# Antibody variants against the KH-like domain of Der

This site asks a binder to satisfy opposite charges at close quarters. On the KH-like domain of the GTPase Der from Pseudomonas fluorescens, lysines, arginines and glutamates lie among small nonpolar patches, and any charge that an antibody buries needs a partner to replace the water it loses. All structures and binding effects described here are computed rather than measured.

Target sequence: TRWPTSRLTQILEDAVGEHAPPMVNNRRIKLRYAHLGGANPPLIVIHGNQVEKVPKSYVRYLENTYRRVLKLVGTPIRIEFKGGE

Starting antibody Fv: VH: QVQLVESGGGVVRPGRSLRLSCAASGFTLTSFYMNWVRQAPGKGLEWVAYIYGTLNMKYYRDSVKGRFTISRDDSKNTLYLQMNSLRTEDTAVYYCARDIDLQLVKLDPEDYGAVWGLGTTVTVSS VL: DIVMTQSPLSLSVTPGEPASISCRSSQSLVEIDGEIWLDWYLQKPGHSPQLLIYLVSNRLSGVPDRFSGSGSGTEYTLKISRVEAEDVGVYYCMQSLLTPETFGQGTKLEIK

Here is the predicted structure of the unmutated complex.
């Protein structure tokens, strides 16, 4: 199943609004948008700044959020980050 | 069978470099968080670095940042740790470790559980 | 960095008796959605570490049910209901809530 970038980005924005990623060096980690980057399992690529500093626990929070909202049962979801834009 | 085998350790003087390798079998490296963890003689465990995913997401402990580089050759299914500007405090057994996959481990514990290699010893002494 | 403090650092147990190992974190390990990022490892003599329990209380497959974990906030406990000879080694708690992931200093379990 494919999901459009606008849908995945809205889920990301809602997740960040509920629980923000930690601050690093007095600067916020900024997660800007998300898009589908692959299938089997679905891969969500999240673009942002300082993304290399996102802890595994926050990645887990995002995974759980996407799985719940997209109604994925028994299907793993993968999240990877791309920074510098 | 899931297996990790480290190599490349040795005895070197401070300021020199070593490259550690970790050959993986039974799984695809890019699908898991892969770590280096070290243990100084007679001491506890200390996490060093990890790499994850097709976009090569990496993170390092502060004391090695700028000196160590974690990397992966997907065609050889091998994880690496390039260790430059070695210091005596880097002396340790270095373990390659695959994280548990929390989404799948209850479904298939053998394929998605945590895995550690046997370790390779790095000694940095003058 | 989150500091993990184990007690006792050494424990000598008669076979068949229970053992209890405590782990305290310098800050809460509870994530906002309720997950608690505390794992337990065992390193048997001459071996690499092995994961026993993840997320406080989930035993990895193949780990005997005599091992149990509990706790919340900053206080965690690993219990072995009846110690056996193969349980000898060093036990580590580990947090992965924040990077860098950090371990306790270890608890050595020996048989009397």
């Amino acid at each position: 199943t494919r999901w459009p970038t606008s849908r995945l980005t809205q889920i990301l924005e809602d997740a960040v609004g509920e629980h923000a990623p930690p601050m690093v060096n007095n600067r916020r980690i900024k997660l800007r948008y998300a898009h589908l980057g692959g299938a089997n399992p679905p891969l969500i690529v999240i673009h942002g700044n300082q993304v290399e500093k996102v802890p595994k626990s926050y990645v887990r929070y995002l995974e759980n959020t996407y799985r719940r909202v997209l109604k994925l049962v028994g299907t793993p979801i993968r999240i990877e980050f791309k920074g510098g834009e | 069978q899931v297996q990790l085998v480290e190599s490349g350790g040795g005895v070197v003087r401070p300021g020199r470099s070593l490259r550690l390798s970790c050959a993986a079998s039974g799984f695809t490296l890019t699908s898991f968080y892969m770590n280096w963890v070290r243990q100084a003689p007679g001491k506890g465990l200390e996490w060093v670095a990890y790499i994850y995913g097709t976009l090569n997401m990496k993170y390092y402990r502060d004391s090695v940042k700028g000196r160590f580089t974690i990397s992966r050759d997907d065609s050889k299914n091998t994880l690496y740790l390039q260790m430059n500007s070695l210091r005596t405090e880097d002396t340790a057994v270095y373990y390659c470790a695959r994280d548990i996959d929390l989404q799948l481990v209850k479904l298939d514990p053998e394929d998605y559980g945590a895995v550690w290699g046997l370790g390779t010893t790095v000694t940095v002494s003058s | 960095d989150i500091v993990m403090t184990q007690s006792p650092l050494s424990l000598s147990v008669t076979p068949g008796e229970p053992a209890s190992i405590s782990c305290r974190s310098s800050q809460s390990l509870v994530e906002i959605d309720g997950e608690i990022w505390l794992d337990w490892y065992l390193q048997k003599p001459g071996h690499s570490p092995q994961l026993l329990i993840y997320l406080v209380s989930n035993r990895l497959s193949g780990v005997p049910d005599r091992f149990s974990g509990s706790g919340s906030g900053t206080e965690y406990t690993l219990k072995i209901s009846r110690v056996e000879a193969e349980d000898v080694g060093v036990y580590y708690c580990m947090q992965s809530l924040l990077t860098p992931e950090t371990f306790g200093q270890g608890t050595k379990l020996e048989i009397k």

Numbering runs sequentially along each chain. Binder residues are marked heavy or light, and all others belong to the target. Each round is compared with the parent, the best design up to that point.

## Round 1: heavy T54K/M57Y

When heavy T54K/M57Y is introduced into the starting design, predicted binding weakens. In CDR-H2, heavy Thr54 hydrogen-bonds to the target's Glu80 through both backbone and side chain, and lysine keeps only the backbone bond. Heavy Tyr57 retains methionine's contact with Phe81 but leaves Glu80, bonding instead to the backbone of Val51, Glu52 and Val54. These new bonds apparently do not cover the pair's cost, and the parent stays.

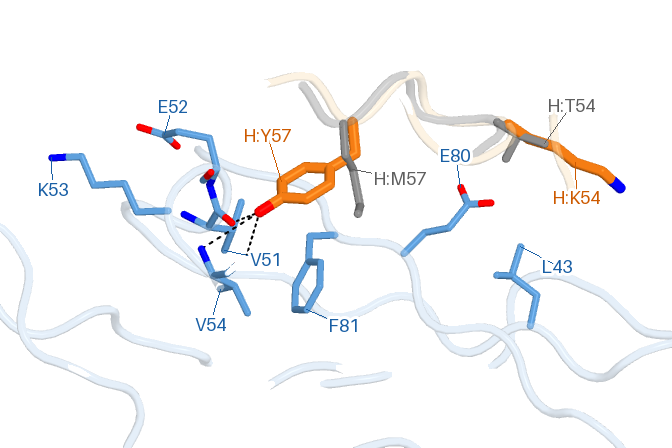
Heavy T54K/M57Y near Val51, Glu52, Glu80 and Phe81, with old side chains gray, new ones orange and target residues blue. Each close-up shows one of several predicted models, with close polar atoms joined by dashes; a bond that most other predictions lack is treated as absent in the text.

## Round 2: heavy Q103P/light W37Q

The predicted consequence of heavy Q103P/light W37Q is much weaker binding. In the parent, heavy Gln103 hydrogen-bonds to Glu63 and the Ile77 backbone, while light Trp37 lies against Ser57 and Arg60. Proline cannot donate a hydrogen bond, and glutamine lacks tryptophan's broad ring. Either loss could matter, but the variant cannot be placed reliably on the target, so its contacts are unknown. It is dropped.

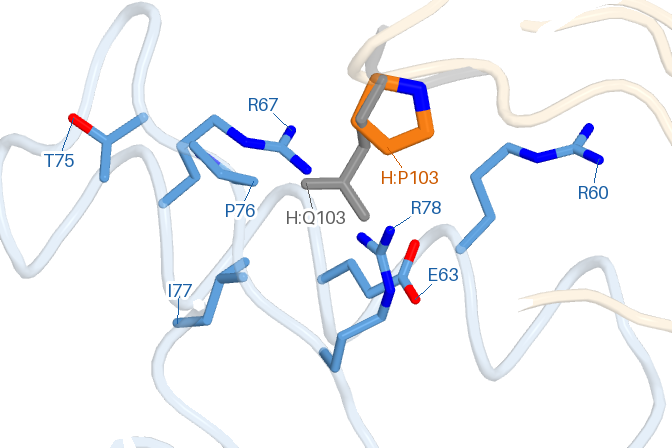
Heavy Q103P with Glu63, Arg67, Pro76 and Ile77.

## Round 3: light E35D/L97Q

Computed affinity following light E35D/L97Q turns out about the same. The shorter light Asp35 gives up packing against Arg60 but preserves the salt bridge. Light position 97 bonds to Ser57 through its backbone, which glutamine also supplies. Keeping both polar links may explain the tolerance. The parent is retained.

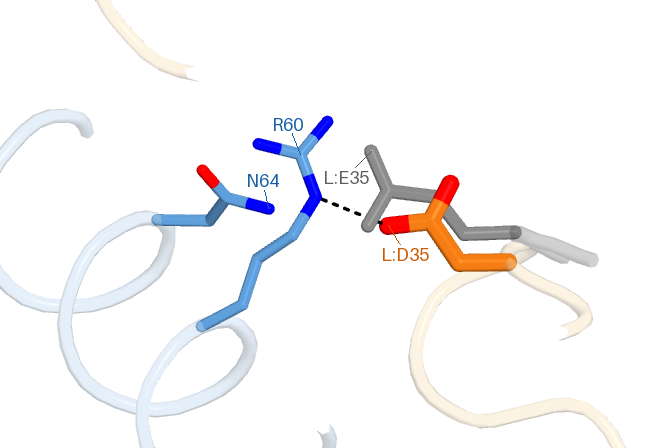
Light E35D beside Arg60 and Asn64.

## Round 4: heavy L104G/D108G

Under heavy L104G/D108G, modelled binding is worse. Heavy Leu104 rests on Pro76, a nonpolar contact that glycine loses, while heavy position 108 has no lasting target contact in either form. The lost packing is a plausible cause, although two glycines could also loosen CDR-H3. Neither swap is kept.

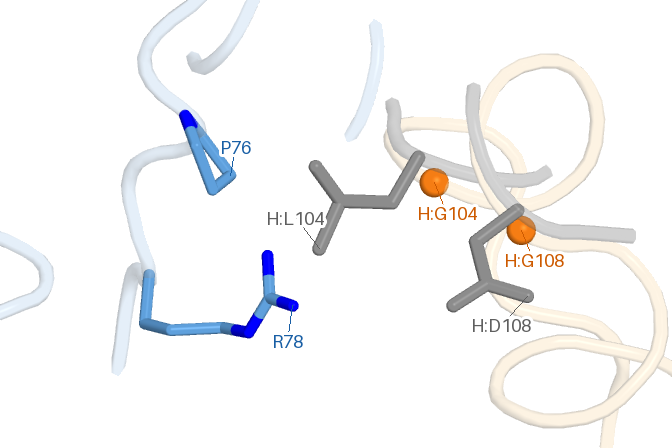
Heavy L104G/D108G with Pro76 and Arg78.

## Round 5: heavy G53K/light L97F

Once heavy G53K/light L97F is made, the binder is expected to grip more loosely than the parent. Heavy Gly53 only grazes Glu80, whereas lysine brings a positive charge against Arg78, and neighbouring heavy Thr54 loses both bonds to Glu80. Light Phe97 keeps its backbone bond to Ser57 and adds packing there. Repulsion and crowding in CDR-H2 seem the likelier problem, and the pair is set aside.

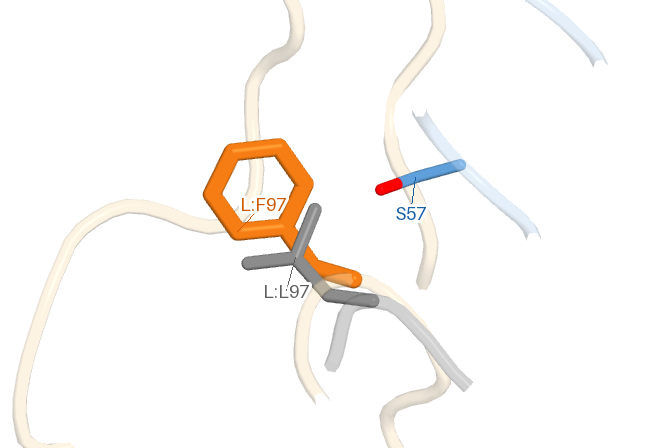
Light L97F beside Ser57.

## Round 6: heavy N35E/L104D

With heavy N35E/L104D, the binder is predicted to engage the target less readily. Heavy position 35 exchanges a hydrogen bond to Lys56 for a salt bridge, but heavy Asp104 scarcely reaches Pro76, where leucine packs. A carboxylate is a poor partner for proline's nonpolar ring, which may outweigh the new charge pair. The parent stands.

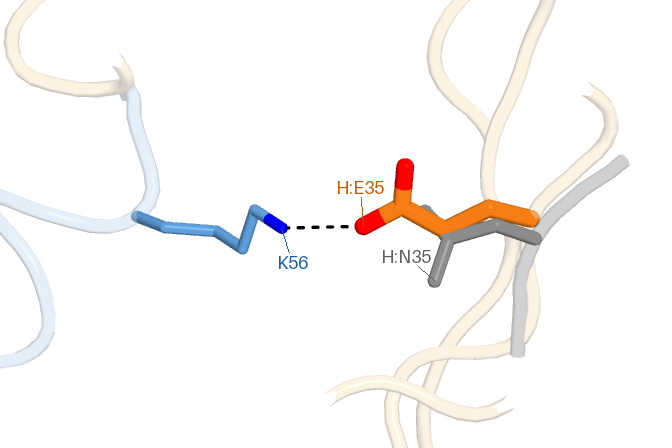
Heavy N35E beside Lys56.

## Round 7: heavy L55D/L104G

When heavy L55D/L104G enters the parent, computed binding is weakened. Heavy Leu55 lies against Val45 and Glu80 on the target's strands and makes a backbone bond to Glu80. Aspartate holds none of these contacts, heavy Gly104 again loses Pro76, and the bonds from heavy Thr54 to Glu80 disappear. Removing two nonpolar supports probably unsettles this side of the interface, and the variant is dropped.

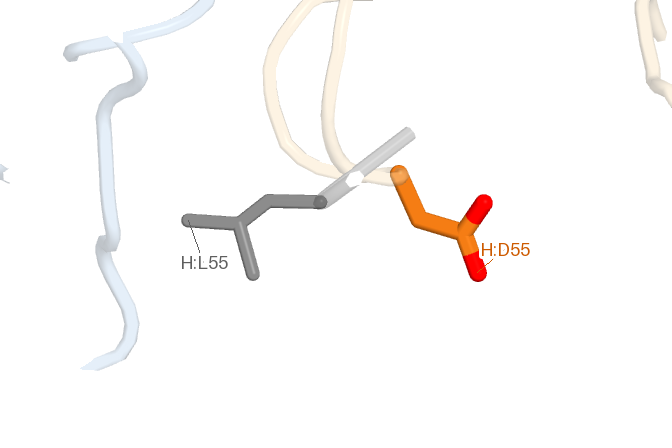
Heavy L55D, with the old binder laid onto the new pose and no target residue near enough to draw.

## Round 8: heavy T54E/light I32P

The modelled consequence of heavy T54E/light I32P is roughly preserved binding. Heavy Glu54 keeps only the backbone bond to Glu80, and light Pro32 meets His19 as isoleucine does. Heavy Ser31 and heavy Tyr52 gain hydrogen bonds to Arg78, which may offset the lost hydroxyl bond. The two swaps could also cancel each other. The parent is unchanged.

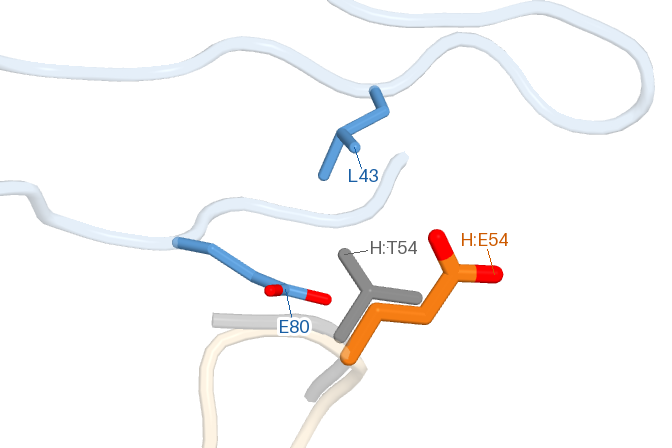
Heavy T54E with Leu43 and Glu80.

## Round 9: light E31N/I32P

Predicted affinity following light E31N/I32P turns out higher. In CDR-L1, light Glu31 hydrogen-bonds to His19, whereas the shorter, neutral asparagine settles against Ser57 and bonds to its backbone. Light Pro32 stays on His19, and light Leu98 gains contact with Pro22. The same proline brings no net gain in round 8, which points toward the asparagine, although neither swap is tested alone. This variant becomes the parent.

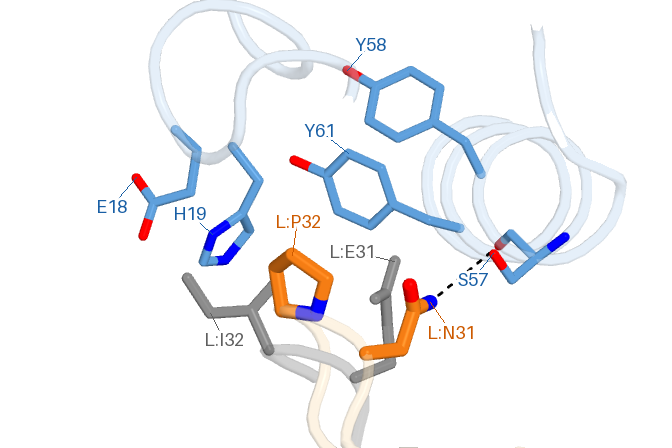
Light E31N/I32P with His19, Ser57, Tyr58 and Tyr61.

## Round 10: heavy L104V/light S96Y

Under heavy L104V/light S96Y, computed binding is worse. Heavy Val104 still meets Pro76, and light Tyr96, like serine, only skims Lys56 and Ser57. Heavy Tyr59 trades packing on Lys53 for a bond to the Val51 backbone. These contacts do not clearly explain the decline, and neither swap is kept.

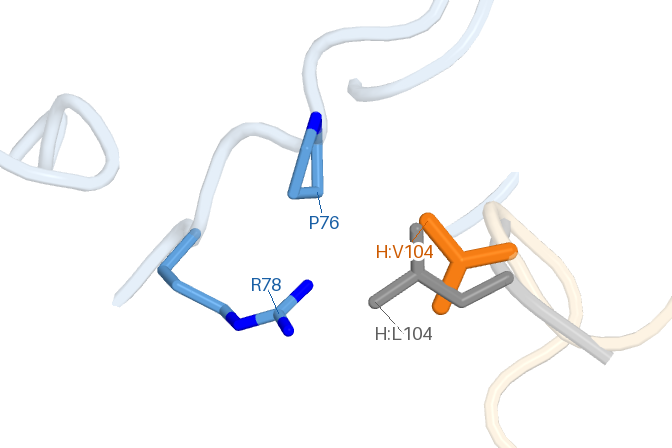
Heavy L104V with Pro76 and Arg78.

## Round 11: heavy T54N/Q103E

Once heavy T54N/Q103E is made, the predicted grip is looser than the parent's. Heavy Glu103 forms salt bridges with Arg60 and Arg67 but abandons glutamine's contacts with Glu63, Pro76 and Ile77. Heavy Asn54 lacks threonine's side-chain bond to Glu80. Because an amide can donate hydrogen bonds and a carboxylate cannot, glutamine may suit heavy position 103 better despite the nearby arginines. The parent stays.

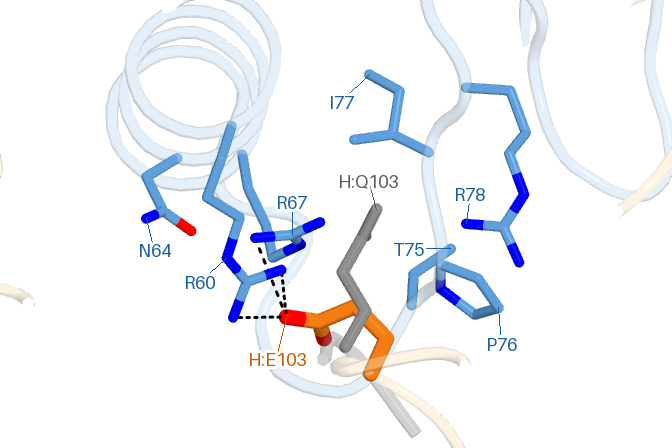
Heavy Q103E among Arg60, Arg67, Pro76 and Ile77.

## Round 12: light D33N/T99N

Carrying light D33N/T99N, the design is expected to bind more readily. Light Asn33 lies against Tyr61 just as aspartate does, and light Asn99 extends threonine's faint contact with Pro55 to Lys53 and Val54. Such small changes leave the gain largely unexplained, although a neutral amide may be cheaper than a charge to bury against Tyr61. Both swaps are carried forward.

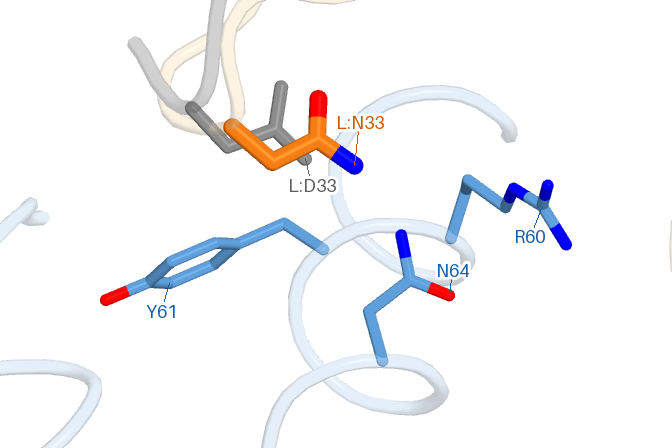
Light D33N with Arg60, Tyr61 and Asn64.

## Round 13: heavy L55D/light N33D

When heavy L55D/light N33D is introduced, modelled binding weakens. Heavy Asp55 touches Lys82, but it loses leucine's contact with Val45 and places a negative charge near Glu80. Light Asp33 remains on Tyr61, while light Pro32 loses contact with that ring. Both acids may contribute, one through repulsion and the other by undoing part of round 12. The parent is retained.

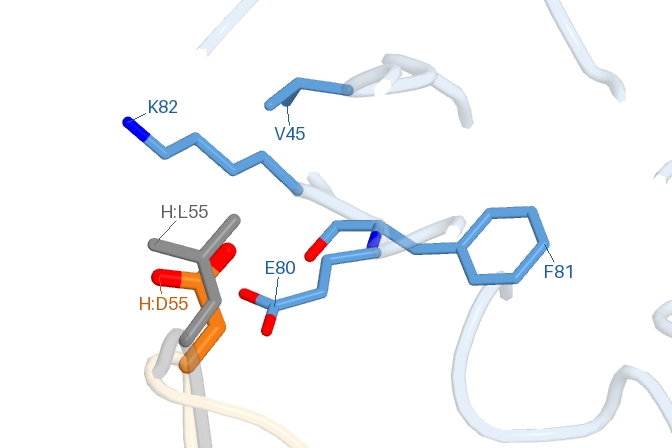
Heavy L55D with Val45, Glu80 and Lys82.

## Round 14: heavy G53Y/light W37T

The computed consequence of heavy G53Y/light W37T is far weaker binding. Light Trp37 spans Lys56, Ser57 and Arg60 on the target helix, whereas threonine merely brushes the last two. Heavy Tyr53 adds packing against Leu43 and Arg78, but heavy Thr54 loses its bonds to Glu80, as it does when lysine replaces the glycine. Both an uncovered helix and a crowded CDR-H2 are plausible causes. The pair is dropped.

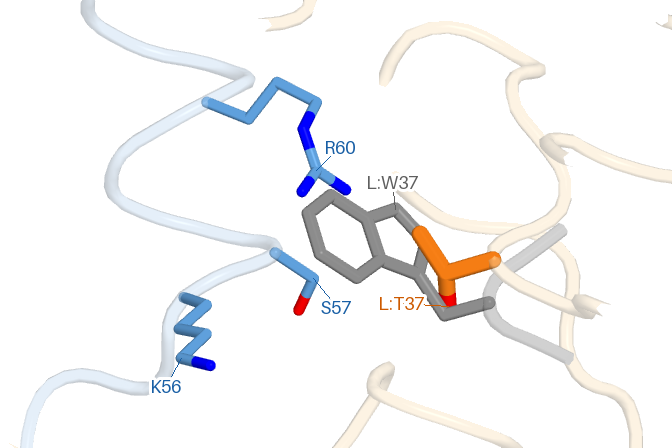
Light W37T with Lys56, Ser57 and Arg60.

## Round 15: light V56A/E101D

Modelled affinity following light V56A/E101D turns out slightly higher. Light position 56 makes no persistent target contact before or after, and light Asp101 preserves glutamate's salt bridge to the target's Lys56. Light Leu97 gains packing on Ser57, and light Leu98 on Pro55. The shorter acid may let CDR-L3 sit closer, although its effect is not isolated. This variant becomes the parent.

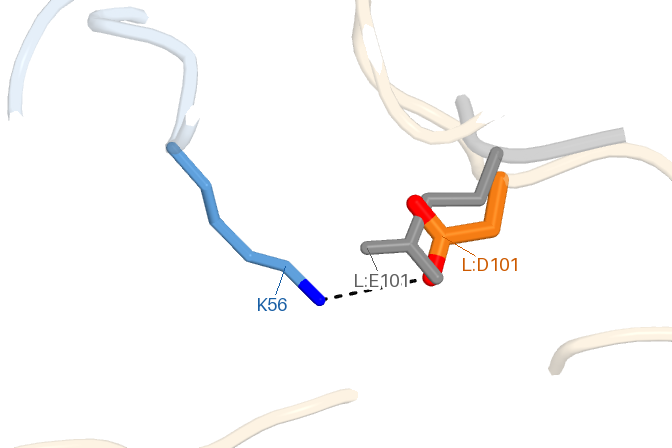
Light E101D beside the target's Lys56.

## Round 16: heavy M57V/light N33V

Under heavy M57V/light N33V, predicted binding is worse. Heavy Val57 keeps Phe81 but loses methionine's contact with Glu80, and light Val33 keeps Tyr61 but loses Asn64. Short, branched valine seems unable to span both partners at either position. Neither swap is kept.

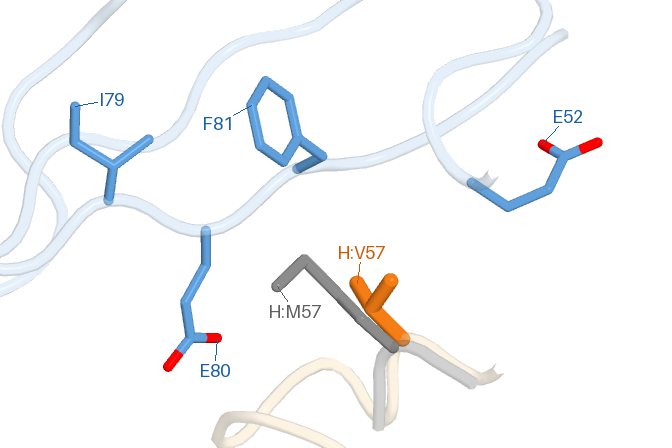
Heavy M57V with Glu52, Glu80 and Phe81.

## Round 17: heavy T54D/light N33D

Once heavy T54D/light N33D is made, the binder is expected to hold the target more loosely. Heavy Asp54 retains the backbone bond to Glu80 but replaces the hydroxyl bond with a nearby like charge. Light Asp33 stays on Tyr61 and hydrogen-bonds to Asn64. Repulsion, which the longer glutamate of round 8 may escape, could add to a cost of restoring the light-chain charge. The parent stands.

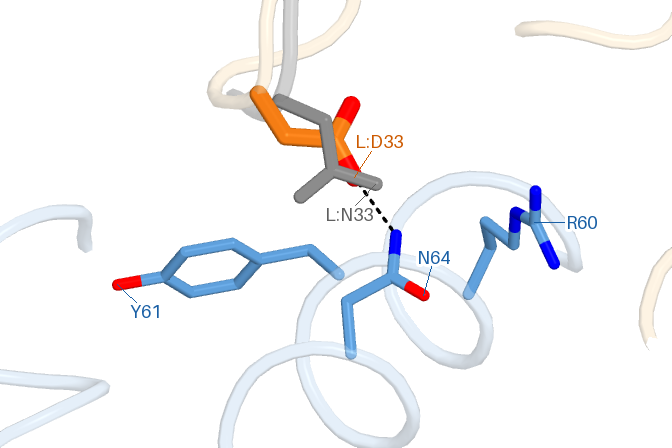
Light N33D with Arg60, Tyr61 and Asn64.

## Round 18: light P32T/S96N

With light P32T/S96N, the design is predicted to bind less readily. Light Pro32 nestles among His19, Tyr58 and Tyr61, whereas threonine retains only His19, and adjacent light Asn33 loses its packing on Tyr61 and Asn64. Light Asn96, like serine, makes only marginal contact. The proline ring may both fit the aromatic patch and shape CDR-L1. The variant is set aside.

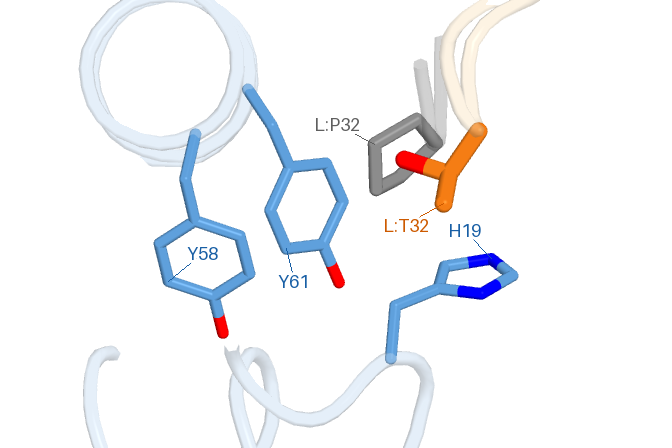
Light P32T with His19, Tyr58 and Tyr61.

## Light E31N/I32P/D33N/V56A/T99N/E101D

The best design in the series combines the swaps of rounds 9, 12 and 15. Its predicted binding is far better than that of the starting design, and its interface is modelled with confidence.

Final sequence: VH: QVQLVESGGGVVRPGRSLRLSCAASGFTLTSFYMNWVRQAPGKGLEWVAYIYGTLNMKYYRDSVKGRFTISRDDSKNTLYLQMNSLRTEDTAVYYCARDIDLQLVKLDPEDYGAVWGLGTTVTVSS VL: DIVMTQSPLSLSVTPGEPASISCRSSQSLVNPNGEIWLDWYLQKPGHSPQLLIYLASNRLSGVPDRFSGSGSGTEYTLKISRVEAEDVGVYYCMQSLLNPDTFGQGTKLEIK

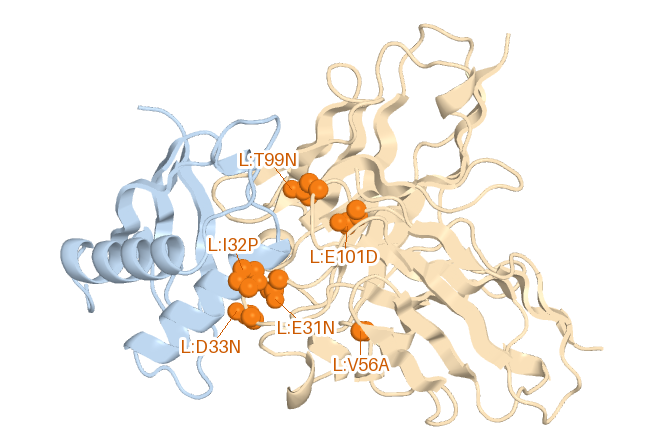
The whole final complex, with the target pale blue, the binder pale orange and side chains that differ from the start as orange spheres.

## What the target wants from a binder

Because the swaps come in pairs, preferences at single positions are inferences. Along the target helix, the predictions favor a broad aromatic side chain at light Trp37, which both of the steepest declines remove. Acids at heavy Asp99 and light Asp101 pair with Lys56, and either acid at light position 35 serves Arg60. Near Ser57 and Tyr61, the favored CDR-L1 residues are compact and neutral: light Asn31, Pro32 and Asn33.

On the strands and adjoining loop, the predictions favor glycine at heavy position 53, with heavy Thr54 bonded to Glu80 and heavy Asp101 paired with Arg78. Heavy Leu55, Met57 and Leu104 supply nonpolar reach toward the target's Val45, Phe81 and Pro76, respectively, and the amide of heavy Gln103 links Glu63 and Ile77.

The predictions disfavor bulk at heavy position 53, aspartate near Glu80 or Pro76, and shortening of these nonpolar side chains. Variants that gain a salt bridge while giving up existing packing or hydrogen bonds are also computed to bind more weakly.